Student: The target is the archaeal DNA/RNA-binding protein Alba: MSQGQPSETKRTYPPNVVLIGKKPTLVYAVASLMQINSTGEAVLKARGRAISKAVDVVEILKRRFLGDQFRIKDIKIGTETLPPTAEGLRERNVSTIEITLNKVTA

The starting design is a minibinder of 78 residues: SHYRLSPAFIQRMRNLRPKYAEDLKNAAPQAQKILDVVMDVVESGDAQELKDLAKTLAGKKDKYLRAFGEHILYLLAQ

In silico complex, binder last:
Amino acid sequence: MSQGQPSETKRTYPPNVVLIGKKPTLVYAVASLMQINSTGEAVLKARGRAISKAVDVVEILKRRFLGDQFRIKDIKIGTETLPPTAEGLRERNVSTIEITLNKVTA
Amino acid sequence: SHYRLSPAFIQRMRNLRPKYAEDLKNAAPQAQKILDVVMDVVESGDAQELKDLAKTLAGKKDKYLRAFGEHILYLLAQ
């Protein structure tokens, strides 16, 4: 009999994930480049207003770094429910995107 | 809040560019393009963007890019 297994989980994400936030677009582009070079793949995650920045990162990777040496493997869009900003207010829904980029092997 | 890079700092980075290019010769294939981006940020004068970019480089496992980022942070701290 096996007892004591915790039912709780810690949320983690794979090391190839680049979370797009408030830093300059070039910072995320360099981070994504280094991830693609290291493992062959980067997953850009963004929500709300950061979604346009995620698209900008992909375009910078193409224009300044990799050209046709990478591709968009997948784009997933969705919704994330955020807790209310104050007591008594409703949950908020925000748009999300996940852009999976991988190295092109020729 | 944010400060601009001094003309003296910008010129120092221009003078260091050939050394950085040599240091990065054996780094990842796009490292020379990363140097180009760093120099574009230097020429823009945006100190915070340069600092953020240098921190990103200094946090990576590639020893050449890490050393490059660390040296920029060192120069910014003087």

How does it sit on the target?

Tutor: Every structure and outcome we discuss is computed, not measured. The binder lays its second and third helices against a mostly helical, hydrophobic face of Alba. On helix 2, Ile34 meets target Leu33, Val37 meets target Leu26 and Phe65, and Asp40 forms a salt bridge with target Arg64. Binder Lys33 lies against Phe65 and hydrogen-bonds to its backbone. In the preceding loop, Gln30 rests on target Leu33 and Leu66 and hydrogen-bonds to target Asn37.

Along helix 3, Glu49 and Asp52 touch target Pro24, while Leu53 and Thr56 together cover target Val27, Val30 and Ala31. Binder Lys60 and Leu65 both reach target Met34.

Student: What happens with Thr56→Phe on the binder?

Tutor: The modelled interface deteriorates. Threonine touches target Val27 and Ala31, and the ring extends that reach to Val30 and Met34. However, binder Gln30 loses its hydrogen bond to target Asn37, so the added bulk may disturb the fit elsewhere.

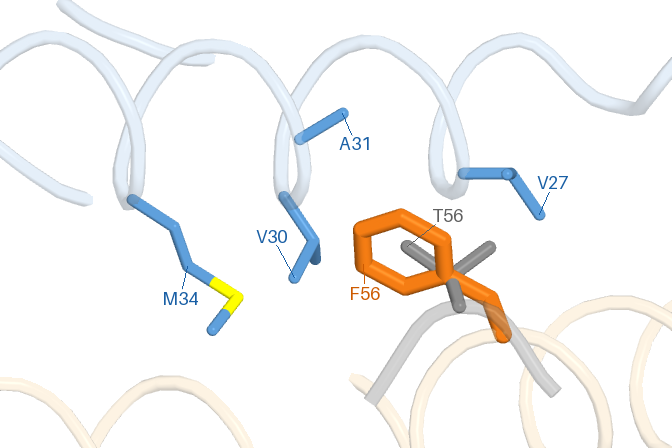
Thr56→Phe, with the old side chain gray, the new one orange, and target Val27, Val30, Ala31 and Met34 blue. Dashes in these pictures mark polar contacts in a single prediction; the text counts only contacts that most of the models share.

Student: And Leu65→Ser, in helix 4?

Tutor: It is strongly disfavored by the calculation. Leucine lies against target Met34, and with serine the binder cannot be placed reliably. A small polar group is probably a poor substitute for that hydrophobic support.

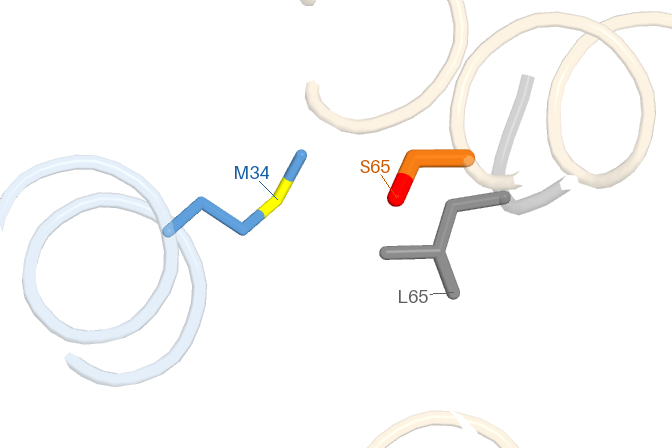
Leu65→Ser beside target Met34.

Student: What about Leu65→Val?

Tutor: That is also expected to hurt badly, and again no dependable binding arrangement emerges. Valine is hydrophobic but shorter and branched nearer the backbone. Leucine's shape may therefore matter, either for reaching target Met34 or for supporting the binder's own fold.

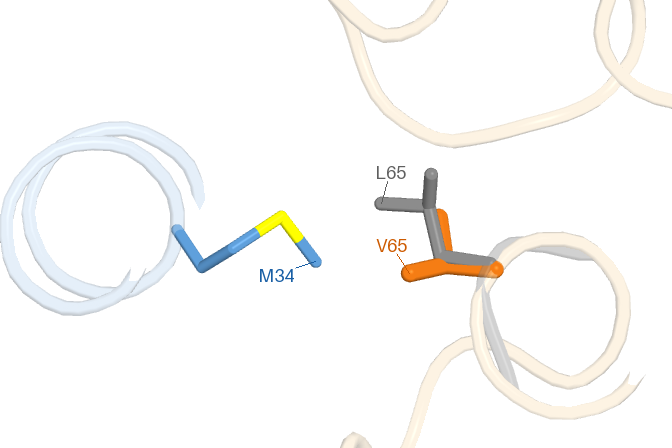
Leu65→Val beside target Met34.

Student: How does Thr56→Lys fare?

Tutor: The modelled interface deteriorates sharply. The complex is too uncertain to assign lysine any contacts. Threonine's partners, target Val27 and Ala31, are nonpolar and would presumably offer little compensation for burying a charge.

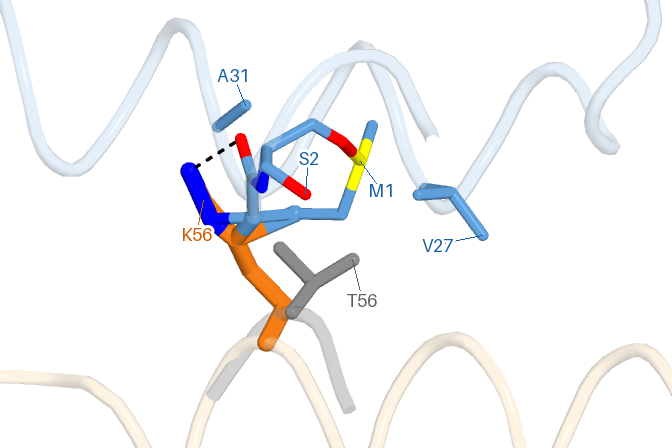
Thr56→Lys with target Met1, Ser2, Val27 and Ala31.

Student: What does Val37→Ile do on helix 2?

Tutor: It is heavily disfavored, so the starting design is still the running best. Valine sits against target Leu26 and Phe65, whereas the isoleucine variant has no trustworthy placement. Enlarging a side chain branched at its beta carbon may be awkward here, but there are no new contacts to confirm that.

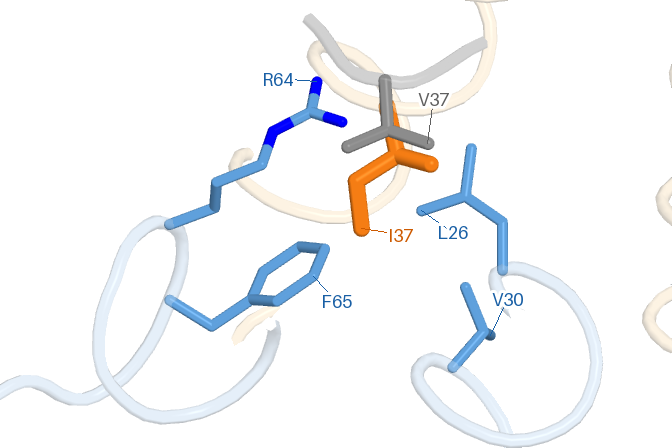
Val37→Ile among target Leu26, Val30, Arg64 and Phe65.

Student: And the pair Val37→Trp/Asp52→Trp?

Tutor: The modelled interface is about as good as before, and neither change is kept. Trp37 retains target Leu26 and Phe65 and adds Ala29, Ile60 and Arg64. Trp52 retains target Pro24 and adds Val27. Meanwhile binder Leu53 trades target Val27 and Val30 for Leu26, and binder Glu49 leaves Pro24. The gains and losses may simply cancel.

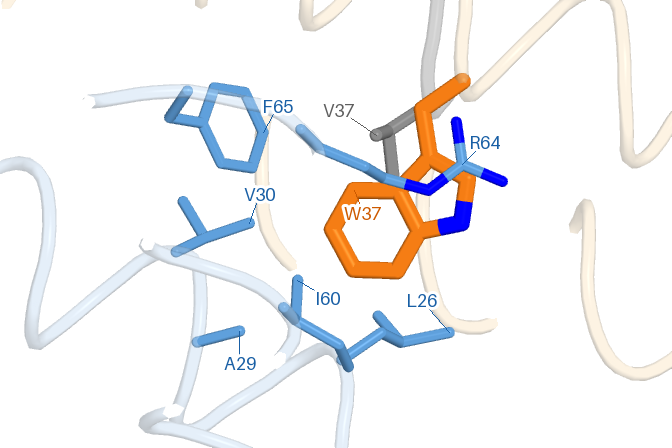
Val37→Trp with target Leu26, Ala29, Val30, Ile60, Arg64 and Phe65.

Student: What about Glu49→Leu, in helix 3?

Tutor: The modelled interface improves greatly, and this becomes the running best. Leucine touches target Pro24, as glutamate does. Binder Leu53 gains target Leu26, while binder Asp52 eases away from Pro24. The likely benefit is a better chemical match: proline's nonpolar ring now meets a hydrocarbon side chain instead of a carboxylate that prefers to stay in water.

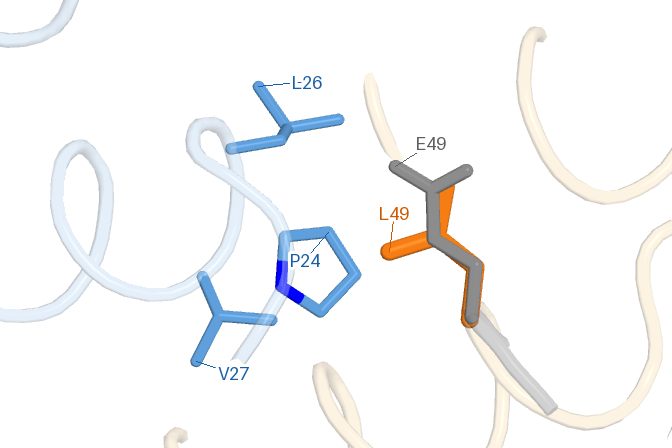
Glu49→Leu near target Pro24, Leu26 and Val27.

Student: With Leu49 in place, how does Val37→Ala do?

Tutor: It is favored by the calculation and carried forward. Alanine keeps target Phe65 but gives up Leu26, and binder Gln30 loses a contact with Phe65. Those losses do not explain the gain. Alanine suits helices well, and removing valine's branch may let this helix settle more comfortably.

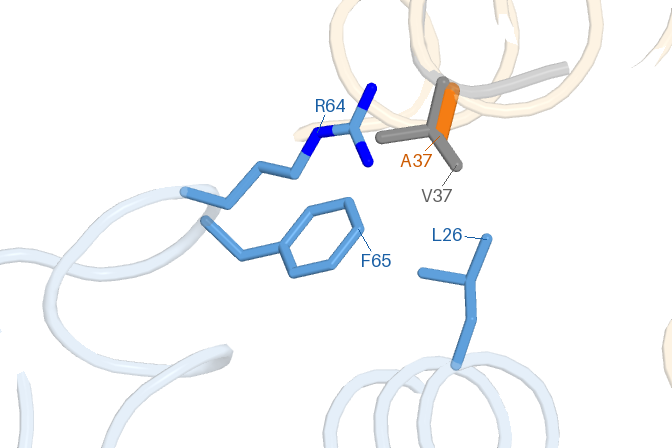
Val37→Ala with target Leu26, Arg64 and Phe65.

Student: What comes of Asp52→Tyr?

Tutor: The calculation is essentially indifferent, so aspartate stays. It only grazes target Lys23, Pro24 and Val27, while tyrosine lies against all of them. Covering more surface at this position apparently brings little by itself.

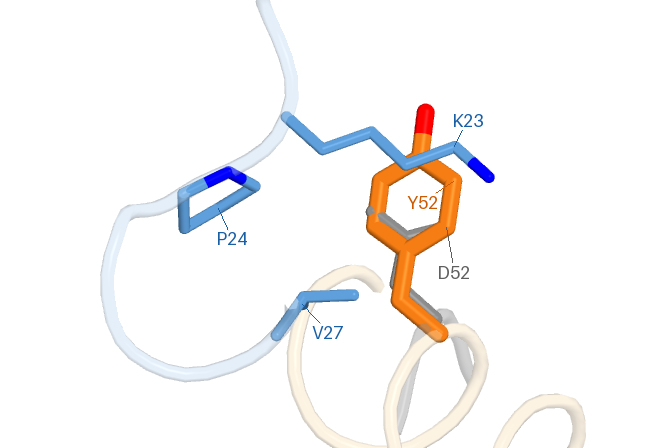
Asp52→Tyr beside target Lys23, Pro24 and Val27.

Student: And Asp40→His?

Tutor: This change is expected to hurt a great deal. Aspartate's salt bridge with target Arg64 gives way to a glancing contact. Histidine has no negative charge to offer the arginine, which suggests that the charge pairing matters.

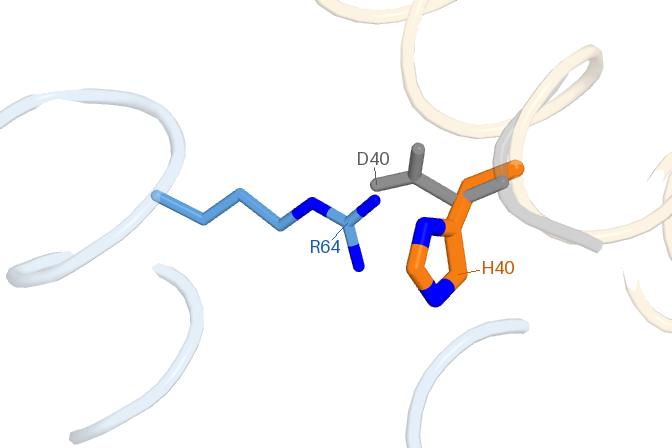
Asp40→His facing target Arg64.

Student: How about Ile34→Asn?

Tutor: The calculation strongly disfavors it. Isoleucine rests on target Leu33, but asparagine merely brushes target Arg64 and Phe65, and the binder shifts position. Some contacts form elsewhere, yet binder Pro29 loses its backbone hydrogen bond to target Asn37, and binder Gln30 leaves Leu33. The hydrophobic isoleucine seems to hold this end of the interface in register.

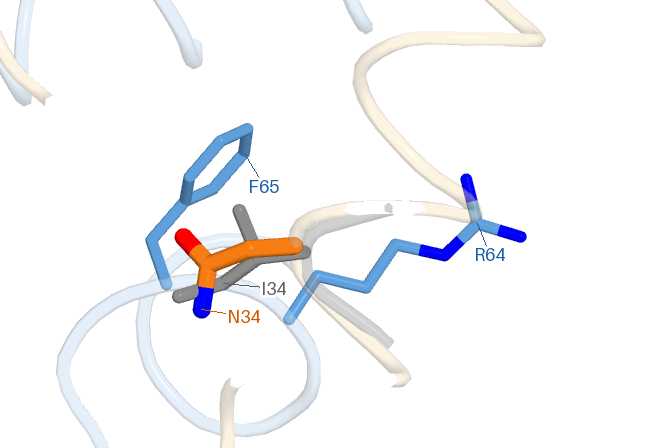
Ile34→Asn near target Arg64 and Phe65, with the old binder laid onto the new pose.

Student: What happens with Gln30→Asn/Thr56→Asn?

Tutor: The modelled interface deteriorates markedly. The shorter Asn30 keeps target Leu33 but loses Leu66, along with glutamine's hydrogen bonds to target Asn37 and Gln69. Asn56 exchanges contact with target Ala31 for a hydrogen bond to the backbone of target Val27. Lost reach in the loop or added polarity on the helix could be responsible, and this trial cannot separate them.

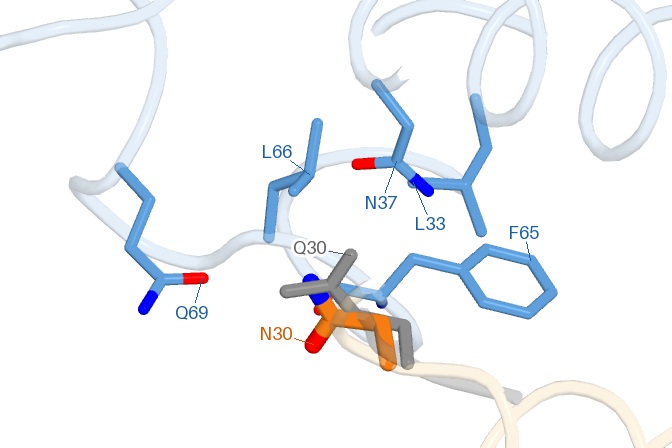
Gln30→Asn with target Leu33, Asn37, Phe65, Leu66 and Gln69.

Student: And Gln30→Arg on its own?

Tutor: It is disfavored by a wide margin. Arginine keeps target Leu33 and the hydrogen bond to Gln69, and it bonds to the backbone of target Phe65. It misses target Asn37 and Leu66, however. Glutamine's particular length and amide group appear to suit this spot.

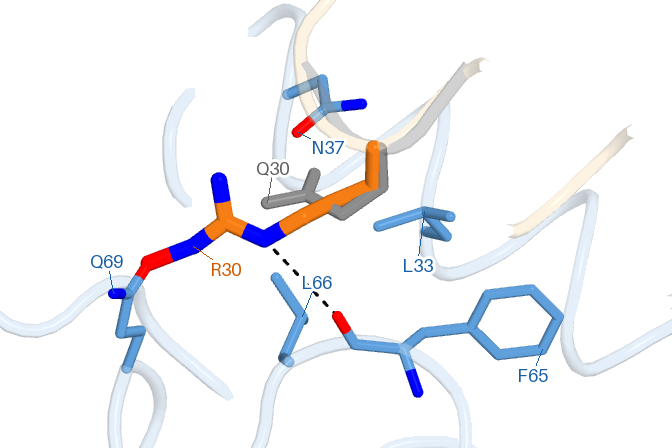
Gln30→Arg with target Leu33, Asn37, Phe65, Leu66 and Gln69.

Student: What does Thr56→Tyr do?

Tutor: It is expected to hurt severely. In the running best, threonine contacts target Ala31, and tyrosine adds Val27 and Val30. Despite further gains elsewhere, binder Leu57 loses target Met34, and binder Gln30 loses its hydrogen bond to target Asn37. Phenylalanine costs the same bond, supporting the idea that a large ring here unsettles the loop.

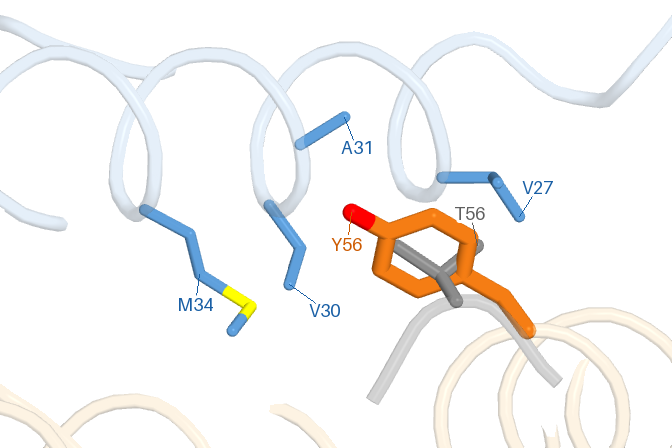
Thr56→Tyr over target Val27, Val30, Ala31 and Met34.

Student: How does Thr56→Val/Lys60→Ala turn out?

Tutor: The modelled interface improves, and both changes join the running best. Val56 reaches target Val30 and Met34 as well as Ala31, while Ala60 keeps the loop's contact with Met34. Binder Gln30 gains target Phe65 and binder Asp52 gains target Lys23 and Val27, though binder Leu57 loses Met34. Valine replaces threonine's hydroxyl with a methyl at nearly the same size, which plausibly suits this nonpolar patch. Removing the lysine could also contribute, so the credit belongs to the pair.

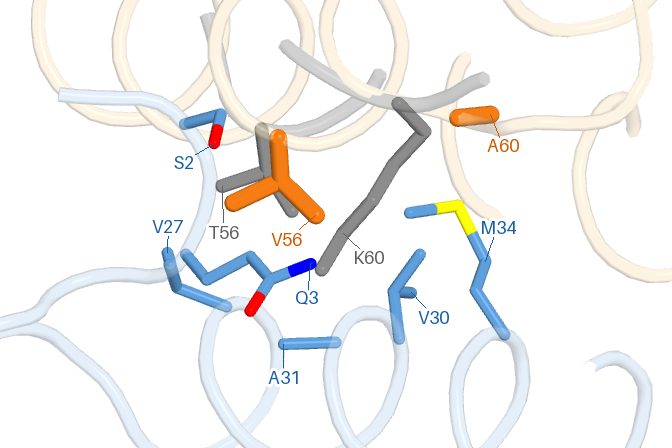
Thr56→Val/Lys60→Ala with target residues including Val27, Val30, Ala31 and Met34.

Student: What about Asp36→Ser/Lys61→Tyr?

Tutor: The pair is expected neither to help nor to hurt appreciably, and it is not kept. Before and after, position 36 on helix 2 only skims target Arg64, and loop position 61 only skims target Ser38. Both seem peripheral to the interface.

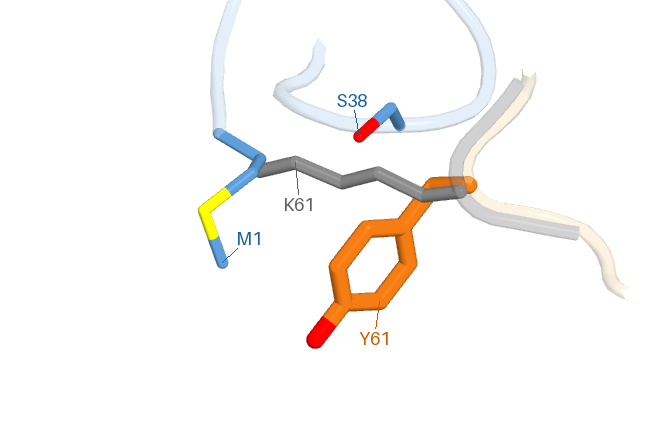
Lys61→Tyr near target Met1 and Ser38.

Student: And Lys33→Glu/Ala37→Glu?

Tutor: The modelled interface holds roughly level, leaving the running best unchanged. Glu33 still lies against target Phe65 but lacks lysine's hydrogen bond to its backbone. Glu37 keeps alanine's current partner, target Leu26, adds Phe65 and forms a salt bridge with target Arg64. Binder Asp40 loses its own bridge to that arginine, so one acid may be replacing another. Binder Gln30 also loses its bond to target Gln69, and binder Val56 leaves target Met34.

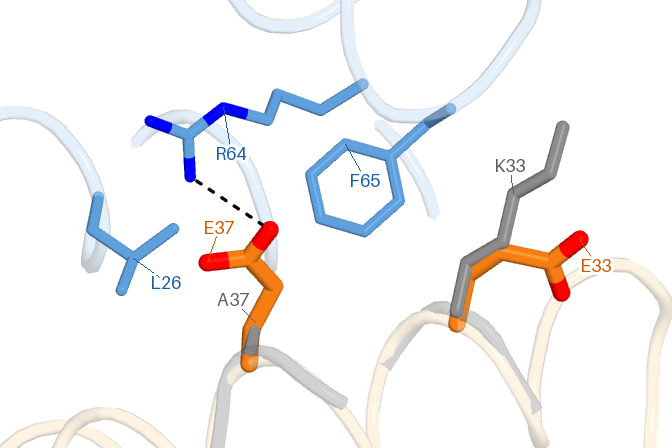
Lys33→Glu/Ala37→Glu with target Leu26, Arg64 and Phe65.

Student: What is the result of Leu53→Phe/Gly59→Tyr?

Tutor: The calculation weighs heavily against it. Leucine spans target Leu26, Val27 and Val30, whereas phenylalanine misses Val27, and binder Asp52 loses that residue too. Position 59 has no lasting target contact in either form. The rigid ring at 53 may fit poorly, but an effect of Tyr59 on the binder's own structure cannot be excluded.

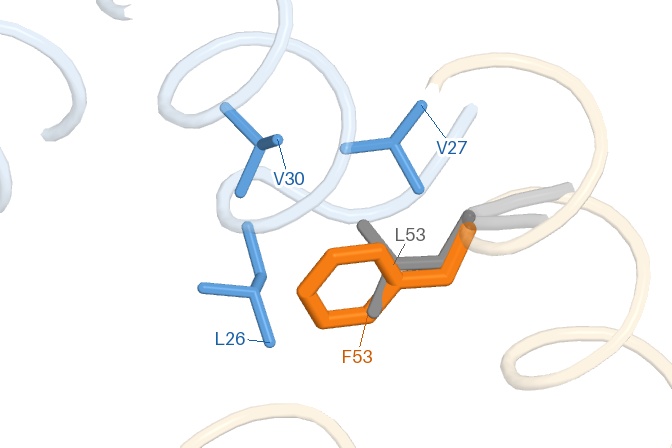
Leu53→Phe against target Leu26, Val27 and Val30.

Student: Which design ranks highest overall?

Tutor: The one carrying Val37→Ala/Glu49→Leu/Thr56→Val/Lys60→Ala. It is strongly favored over the start, and its interface is predicted with confidence. Its sequence is: SHYRLSPAFIQRMRNLRPKYAEDLKNAAPQAQKILDAVMDVVESGDAQLLKDLAKVLAGAKDKYLRAFGEHILYLLAQ

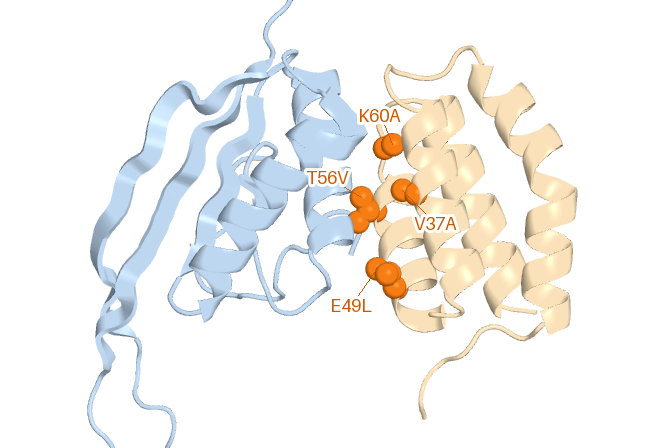
The final complex, with the target pale blue, the binder pale orange and side chains that differ from the start as orange spheres.

Student: So what does this target want from a binder?

Tutor: The predictions favor moderately sized aliphatic side chains along helix 3: Leu49 on target Pro24, Leu53 across target Leu26, Val27 and Val30, and Val56, together with Ala60, around target Met34. On helix 2, they favor Ile34 against target Leu33, alanine at 37 beside target Leu26, and an acid paired with target Arg64, here Asp40. They also favor keeping Gln30, with its hydrogen bonds to target Asn37 and Gln69, and Leu65 in helix 4.

They argue against aromatic rings or lysine at binder position 56, isoleucine at 37, asparagine at 34, arginine at 30, histidine at 40, and serine or valine at 65. Large rings at 37 and 52 add contact without a clear predicted benefit. Overall, the calculation favors side chains that match this nonpolar face while leaving the surrounding hydrogen bonds and salt bridge intact.